# Side-chain preferences at a nanobody interface with a dephospho-CoA kinase/protein folding accessory domain-containing protein

The target was a dephospho-CoA kinase/protein folding accessory domain-containing protein, represented by what may be a single domain: MDLGVTRGEVVLSEYQESWVKEFDKVKEEILSVTSLSPDNIQHIGSTSIQGLMAKPVIDIAIGVDDYEDMDENFYKSLSGIGIYRLRVERDDEIVLAKFKDNQFQVHTHFIHLVDKNGAKWNELIKFRDYLRKNEDAKLEYMTLKKSLSSLYAEDRAKYTDSKEAFVKSIINKR

The starting binder was a nanobody (VHH) with this sequence: QVQLVETGGGLVQPGGSLRLSCTASGFTISYYPATWYRQAPGKQRELVAVIIIVDGRINYTDSVRGRFTISRDNTKNMVYLQMNSLKPEDTAVYYCNVLSDDSWGQGTQVTVSS

Folding the sequences together gives this model.
């Protein structure tokens, strides 16, 4: 399994069926060490969309009642299965990650801790569900990502920012 | 303003000791894994030690095991690297990093020379 992207790099992979299996595995691990229910944990992002080329990094949403009010034991439980809180400033989410190994240079999963049914949760789910059902939008996104990955191969931040208009256009559809 | 600042480097003879400090400001270090990396001239940056502050687990690269000790003081928002039995191959710029941060500070130079 060729999962993971070096910190700060952009690499695209053809869609792999094993990405869903990897999500399922990590979902079961999270359920085994927390009091969350299956409904709290969603596969999101490009790896959740059949046939879509993506960075080989699994994005996972965890929806809770108040994402800022999780206690230290919650984070300790996640660290026990290799999920570590990241120091990044984000509106409406806390970001955690898994790494390929104990060198911490290669992200394999990102976990987005958000308010369930809040704005960020709804945006993440809507983006996924729309692209799952709309082949023209999926192709447009794939073409955009290929172009941007060539342009910003070693600048993940610029790659991500440059996709923002497309992402917002999907989120704002009825 | 979010910062990690490394101090405590210097020139030391083989067999000597140094204690490096990493001071965090603008965030609480105890939620994040803390790491020491080093980069010698002409080499890639390598992990030296990590502490998973939330649960206390510690790992070292093989070349420093038994000689270096990572530790923390959550009340001072600091992480330390105690380096004993220093060797010339430990000569490098040492960097403190919170695991998620892609940016690197100035680091602190450690030079082991007779």

The site comprised a helix bearing target Glu72, Tyr75, Lys76 and Ser79, the following loop from Tyr84 to Glu89, and a patch around Phe99 and Phe104, with target Arg7 nearby. Of the binder's complementarity-determining regions (CDRs), CDR1 initially lay along the loop, CDR2 reached the helix, and CDR3 spanned the loop and the patch. Numbering is sequential along each chain and follows no antibody scheme.

All structures and outcomes described here were predicted by computation, and none came from an assay. Each mutant carried one new mutation in the binder and was compared with the running best, from which it was made.

## CDR1 and CDR2 around the target loop and Phe104

The mutation p.Tyr32Arg replaced a CDR1 tyrosine that rested against target Arg85, Leu86 and Arg87. Predicted affinity fell, and the starting design remained the running best. The arginine could not be placed with confidence, so its contacts were unknown. A plausible explanation was that an aromatic ring can lie along arginine side chains, whereas another positive charge would be repelled by them.

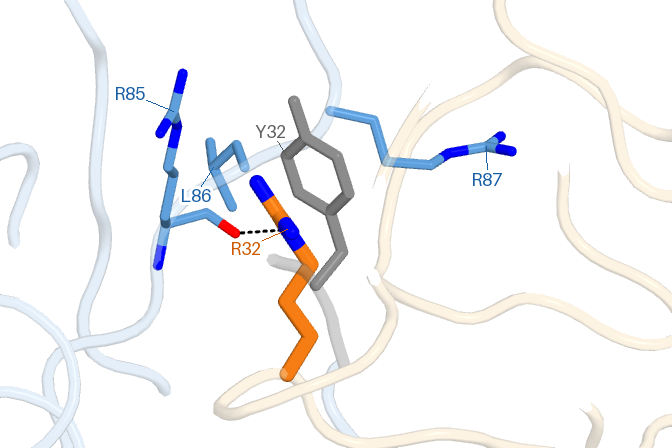
The mutation p.Tyr32Arg, with the old side chain in gray, the new one in orange, and target Arg85, Leu86 and Arg87 in blue. Dashes in these pictures mark polar contacts in a single prediction; only those that persist from model to model count as bonds in the text.

The adjacent binder residue, Pro33, touched target Tyr84 and was changed by p.Pro33Leu. This mutant ranked better and became the running best. Leucine reached target Phe104 as well as Tyr84. Elsewhere, binder Tyr31 met target Glu72 and Tyr75, and binder Leu99 formed a backbone-to-backbone hydrogen bond with target Arg87, although binder Leu99 and Ser100 lost contact with target Tyr84 and Leu86, respectively. Removing proline's backbone constraint may have let the loops settle more favorably.

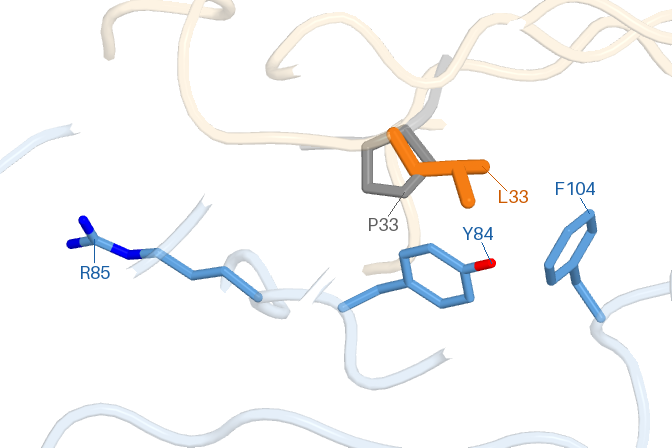
The mutation p.Pro33Leu beside target Tyr84, Arg85 and Phe104.

With p.Leu33Tyr, the leucine touching target Tyr84 and Phe104 gave way to a phenolic ring. Predicted affinity was far lower, and leucine was kept. No reliable position emerged for the tyrosine. Its rigid ring may have been too large for the space, and burying its hydroxyl without a partner could have added a penalty.

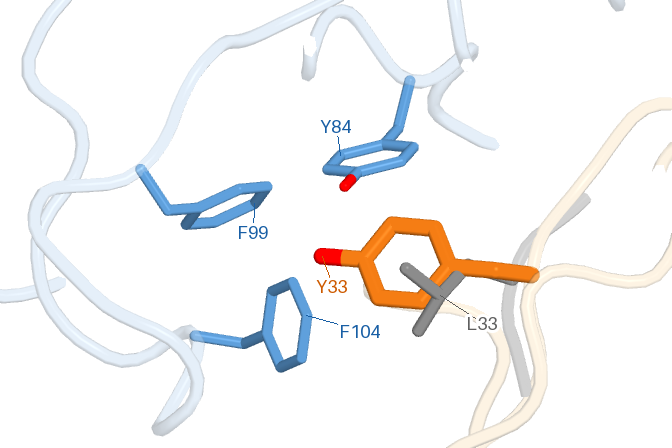
The mutation p.Leu33Tyr with target Tyr84, Phe99 and Phe104.

The mutation p.Leu33Phe replaced the same leucine, between target Tyr84 and Phe104, with a ring lacking that hydroxyl. It was predicted to be harmful and was not retained. Phenylalanine kept both contacts and added target Phe99, while binder Tyr31 reached target Arg85 and binder Asp101 formed a salt bridge with target Arg156. These gains did not explain the decline, but the two aromatic mutants together suggested a limit on size.

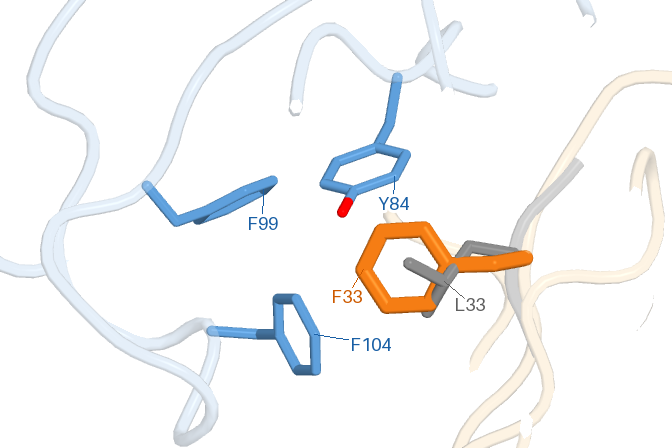
Target Tyr84, Phe99 and Phe104 around the mutation p.Leu33Phe.

In CDR2, p.Val50Leu lengthened a side chain that lay against target Phe104. The mutant ranked worse, so valine stayed. Leucine touched the same ring, and binder Tyr32 gained a hydrogen bond to target Arg85. The contacts offered no clear cause, although the shorter, less flexible valine may have fitted with less strain.

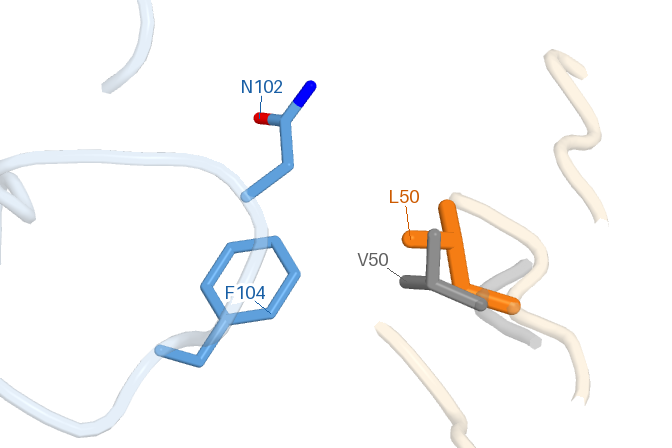
The mutation p.Val50Leu near target Asn102 and Phe104.

The CDR1 mutation p.Thr28Asn altered a residue that made no persistent contact with the target. Predicted affinity rose, and the mutation was carried forward. Asparagine also stayed clear of the target, but binder Tyr32 acquired a hydrogen bond to target Arg85. An indirect effect on loop shape was possible, though that bond had also appeared with p.Val50Leu and so did not guarantee a gain.

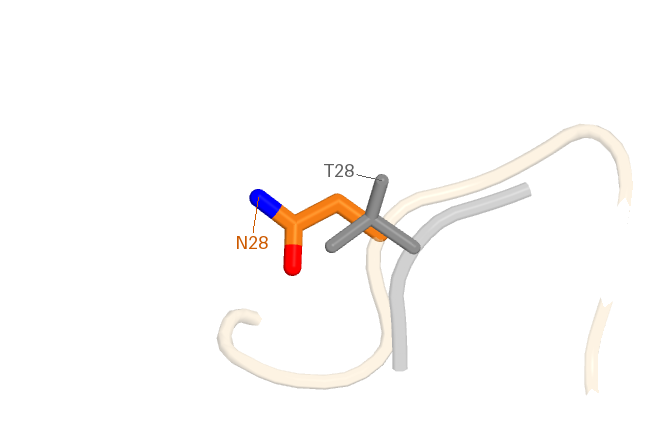
The mutation p.Thr28Asn, with no target residue close enough to be drawn.

Binder Tyr32, now hydrogen-bonded to target Arg85 and still lying across Arg85, Leu86 and Arg87, was next changed by p.Tyr32His. This mutation was expected to reduce affinity and was set aside. Histidine bonded to the backbone of target Arg85 and touched both arginines, but no longer reached Leu86; the backbone of binder Asp101 gained a bond to target Arg7. Taken with p.Tyr32Arg, the result suggested that this loop suited a broad, uncharged ring.

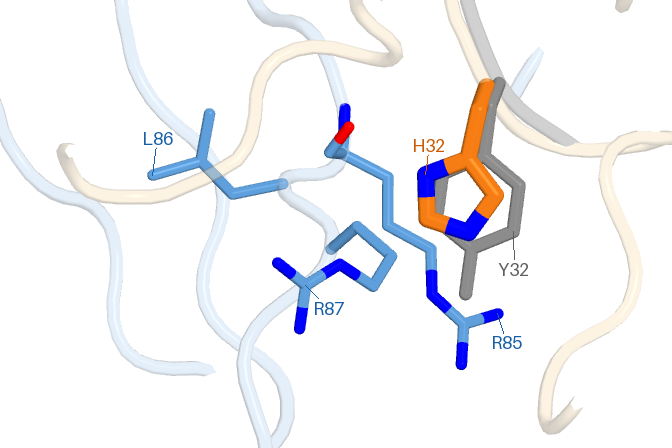
The mutation p.Tyr32His against target Arg85, Leu86 and Arg87.

The mutation p.Leu33Val shortened the side chain that contacted target Tyr84 and Phe104. It was predicted to be helpful and joined p.Thr28Asn in the running best. Valine touched only target Tyr84. The backbone of binder Asp101 gained a hydrogen bond to target Arg7, while binder Tyr37 and Leu99 lost their packing against target Gln105 and Leu86, respectively. A compact residue without proline's constraint seemed to matter more here than reaching target Phe104.

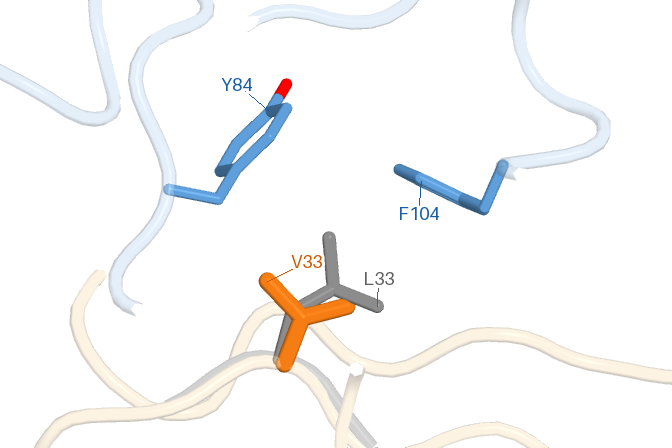
The mutation p.Leu33Val beside target Tyr84 and Phe104.

In p.Val33Ile, one carbon was added to the valine resting on target Tyr84. Predicted affinity was lower, and valine was retained. Isoleucine restored the contact with target Phe104, but binder Leu99 lost both its contact with target Tyr84 and its backbone bond to target Arg87. Since valine and isoleucine both branch at the beta carbon, the extra bulk was the likelier cause, perhaps through displacement of CDR3.

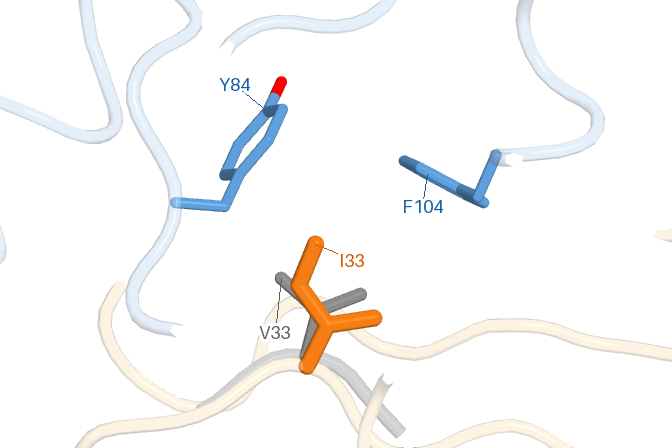
Target Tyr84 and Phe104 alongside the mutation p.Val33Ile.

## CDR3 and the flanks of the site

The CDR3 mutation p.Leu99Arg replaced a leucine that sat among target Tyr84, Phe99 and Phe104 and shared a backbone hydrogen bond with target Arg87. Predicted affinity fell sharply, leaving the running best unchanged. Arginine preserved the backbone bond but lost the aromatic contacts. Binder Val33 now touched target Phe104, and binder Asp101 lost its bond to target Arg7. A charged group was probably a poor substitute for leucine in this hydrophobic cluster.

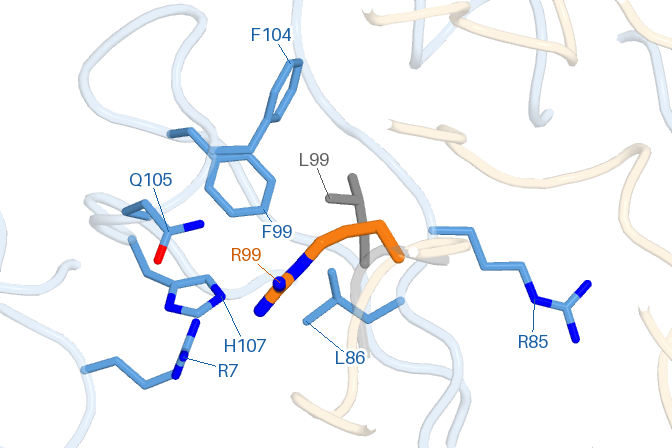
The mutation p.Leu99Arg among target residues including Arg85, Leu86, Phe99 and Phe104.

Back in CDR1, p.Tyr31Phe removed the hydroxyl from a ring lying against target Glu72 and Tyr75. The mutant ranked about the same and was not adopted. Phenylalanine preserved both helix contacts, which suggested that the hydroxyl contributed little.

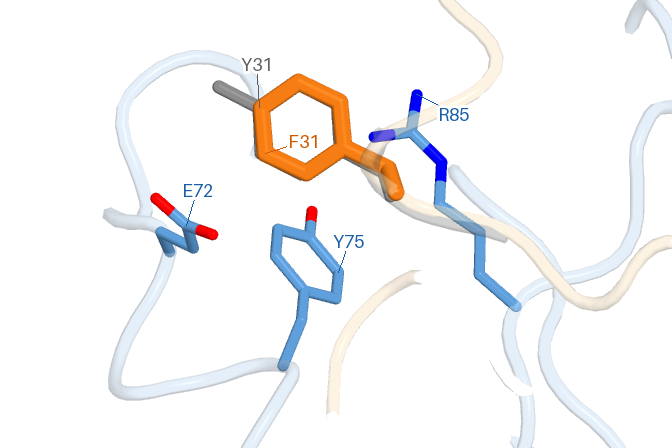
The mutation p.Tyr31Phe with target Glu72, Tyr75 and Arg85.

The mutation p.Asp102Glu extended an acidic CDR3 residue that only grazed target Arg7. Predicted affinity was essentially unchanged, and aspartate stayed. Glutamate made similarly marginal contact with target Arg7 and Gly8, as might be expected at an exposed edge where extra reach finds no firm partner.

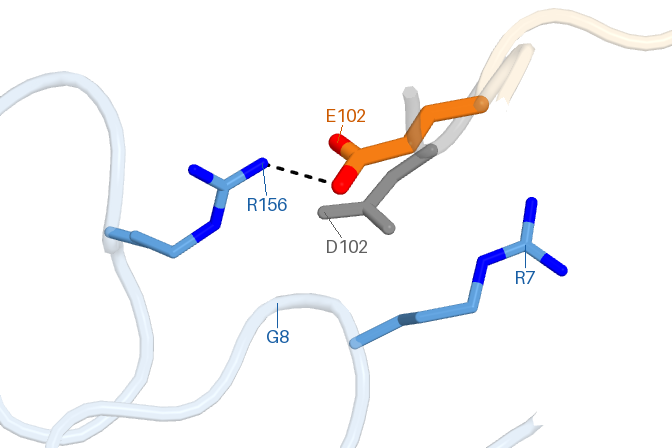
The mutation p.Asp102Glu near target Arg7, Gly8 and Arg156.

Binder Ser100, which touched target Arg87 and hydrogen-bonded through its backbone to target Arg7, was enlarged by p.Ser100Leu. This mutant ranked worse and was discarded. Leucine lost both interactions and instead lay against target Arg7, Leu86 and His107. Binder Tyr31 and Leu99 also gained contacts with target Arg85 and Leu86, respectively. The added packing apparently did not repay the cost of fitting a bulky group beside the target loop.

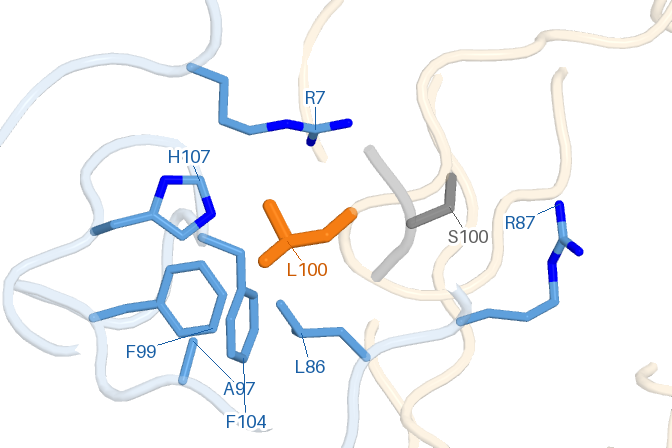
The mutation p.Ser100Leu among target residues including Arg7, Leu86, Arg87 and His107.

With p.Asp102Trp, the aspartate that brushed target Arg7 became a large aromatic residue. The mutation was predicted to be harmless but brought no advantage, and it was not kept. Tryptophan settled against target Arg7 and His107. The tolerance of both glutamate and tryptophan implied that neither charge nor size mattered much at this position.

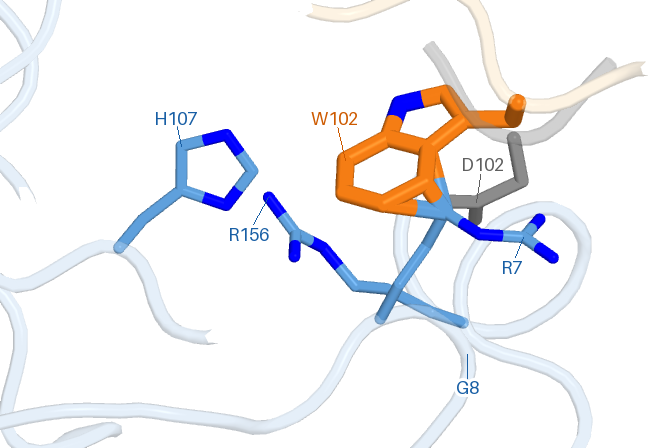
Target Arg7, Gly8, His107 and Arg156 around the mutation p.Asp102Trp.

## CDR2 at the helix and CDR3 at the loop

The CDR2 mutation p.Asp55Glu lengthened a residue that leaned on target Lys76 and hydrogen-bonded to target Ser79. Predicted affinity held roughly steady, so the running best stood. Glutamate maintained both interactions, while binder Arg57 gained a hydrogen bond to target Tyr84 and binder Asp101 lost its bond to target Arg7. Either acid seemed able to serve this polar part of the helix.

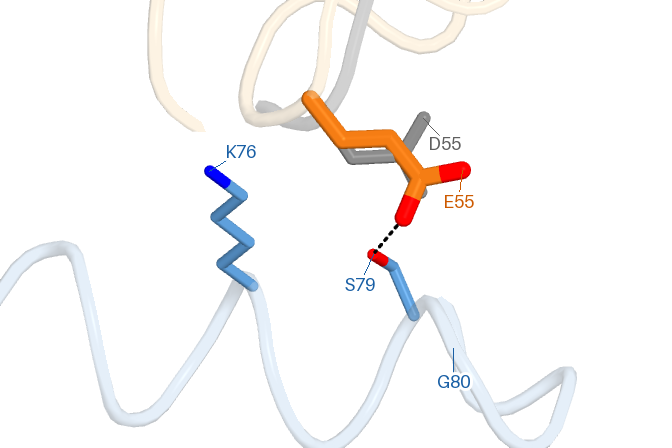
The mutation p.Asp55Glu beside target Lys76, Ser79 and Gly80.

Nearby, p.Arg57Tyr replaced an arginine that donated a hydrogen bond to the backbone of target Ser79. The mutant ranked far worse, and arginine was retained. Tyrosine lost the bond and made only glancing contact with target Asn102. Arginine's long, flexible side chain probably reached a backbone carbonyl that the rigid ring could not.

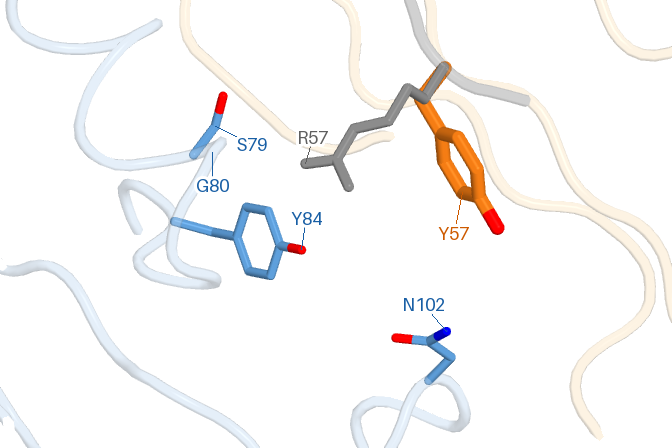
The mutation p.Arg57Tyr with target Ser79, Gly80, Tyr84 and Asn102.

The mutation p.Asp55Gly removed the side chain that touched target Lys76 and bonded to target Ser79. It was expected to reduce affinity and was not carried forward. Glycine scarcely reached either residue, and binder Asp101 lost its bond to target Arg7. That bond had also disappeared with p.Asp55Glu at no evident cost, so the missing helix contacts, or greater loop flexibility, offered a better explanation.

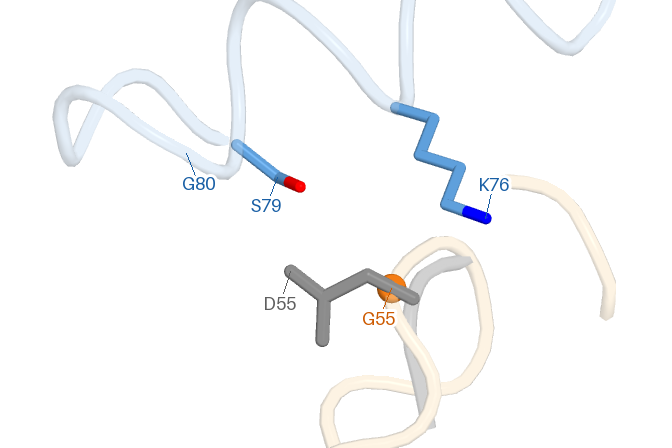
Target Lys76, Ser79 and Gly80 alongside the mutation p.Asp55Gly.

In CDR3, p.Ser100Gly removed the side chain of the serine that touched target Arg87 and made a backbone bond to target Arg7. Predicted affinity was higher, and this mutant became the running best. Glycine only skimmed target Leu86, Arg87 and Val88, but binder Leu99 gained contact with target Leu86, and binder Asp101 formed a salt bridge with target Arg87. In the binder framework, Tyr37 lost its hydrogen bonds to target Gln103 and Gln105, and binder Leu47 parted from target Gln103. Consistent with p.Ser100Leu, a small, flexible residue may have let its neighbors approach the target loop more closely.

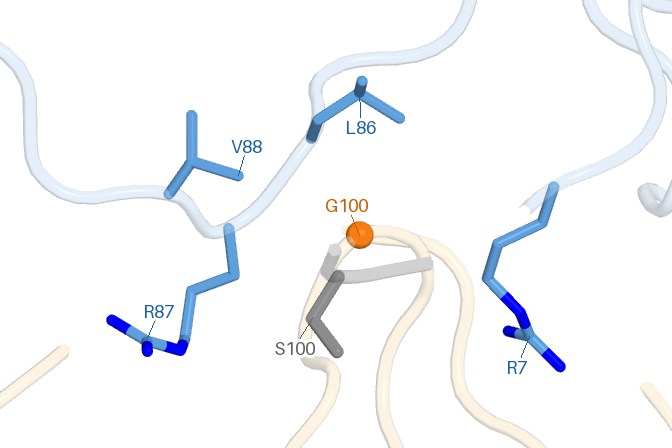
The mutation p.Ser100Gly near target Arg7, Leu86, Arg87 and Val88.

## The interface as a whole

The best design overall, p.Thr28Asn/p.Pro33Val/p.Ser100Gly, ranked far better than the starting nanobody, and its interface was predicted with confidence.

Its sequence was: QVQLVETGGGLVQPGGSLRLSCTASGFNISYYVATWYRQAPGKQRELVAVIIIVDGRINYTDSVRGRFTISRDNTKNMVYLQMNSLKPEDTAVYYCNVLGDDSWGQGTQVTVSS

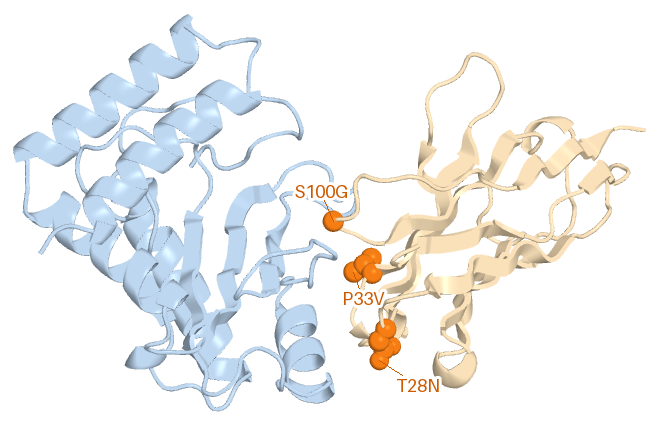
The final complex, with the target in pale blue, the binder in pale orange, and side chains that differ from the start as orange spheres.

The predictions favored a binder anchored by residues present from the start. Binder Leu99 supplied a hydrophobic side chain for target Tyr84, Leu86, Phe99 and Phe104, and binder Tyr32 laid a broad ring across target Arg85 to Arg87. At the helix, the preferred arrangement paired binder Arg57, bonded to the backbone of target Ser79, with either acid at binder position 55. Binder Val2, Phe27, Val98 and Asp101 also surrounded target Arg87, but they were never mutated.

Around these anchors, the predictions favored compact binder residues: valine at positions 33 and 50, and glycine at 100. Asparagine was preferred to threonine at 28 for reasons that remained unclear, while position 31 accepted phenylalanine and 102 tolerated very different side chains. The predictions disfavored arginine at binder positions 32 and 99, histidine at 32, tyrosine at 57, glycine at 55, and extra bulk at 33, 50 or 100, even where the larger residue touched more of the target.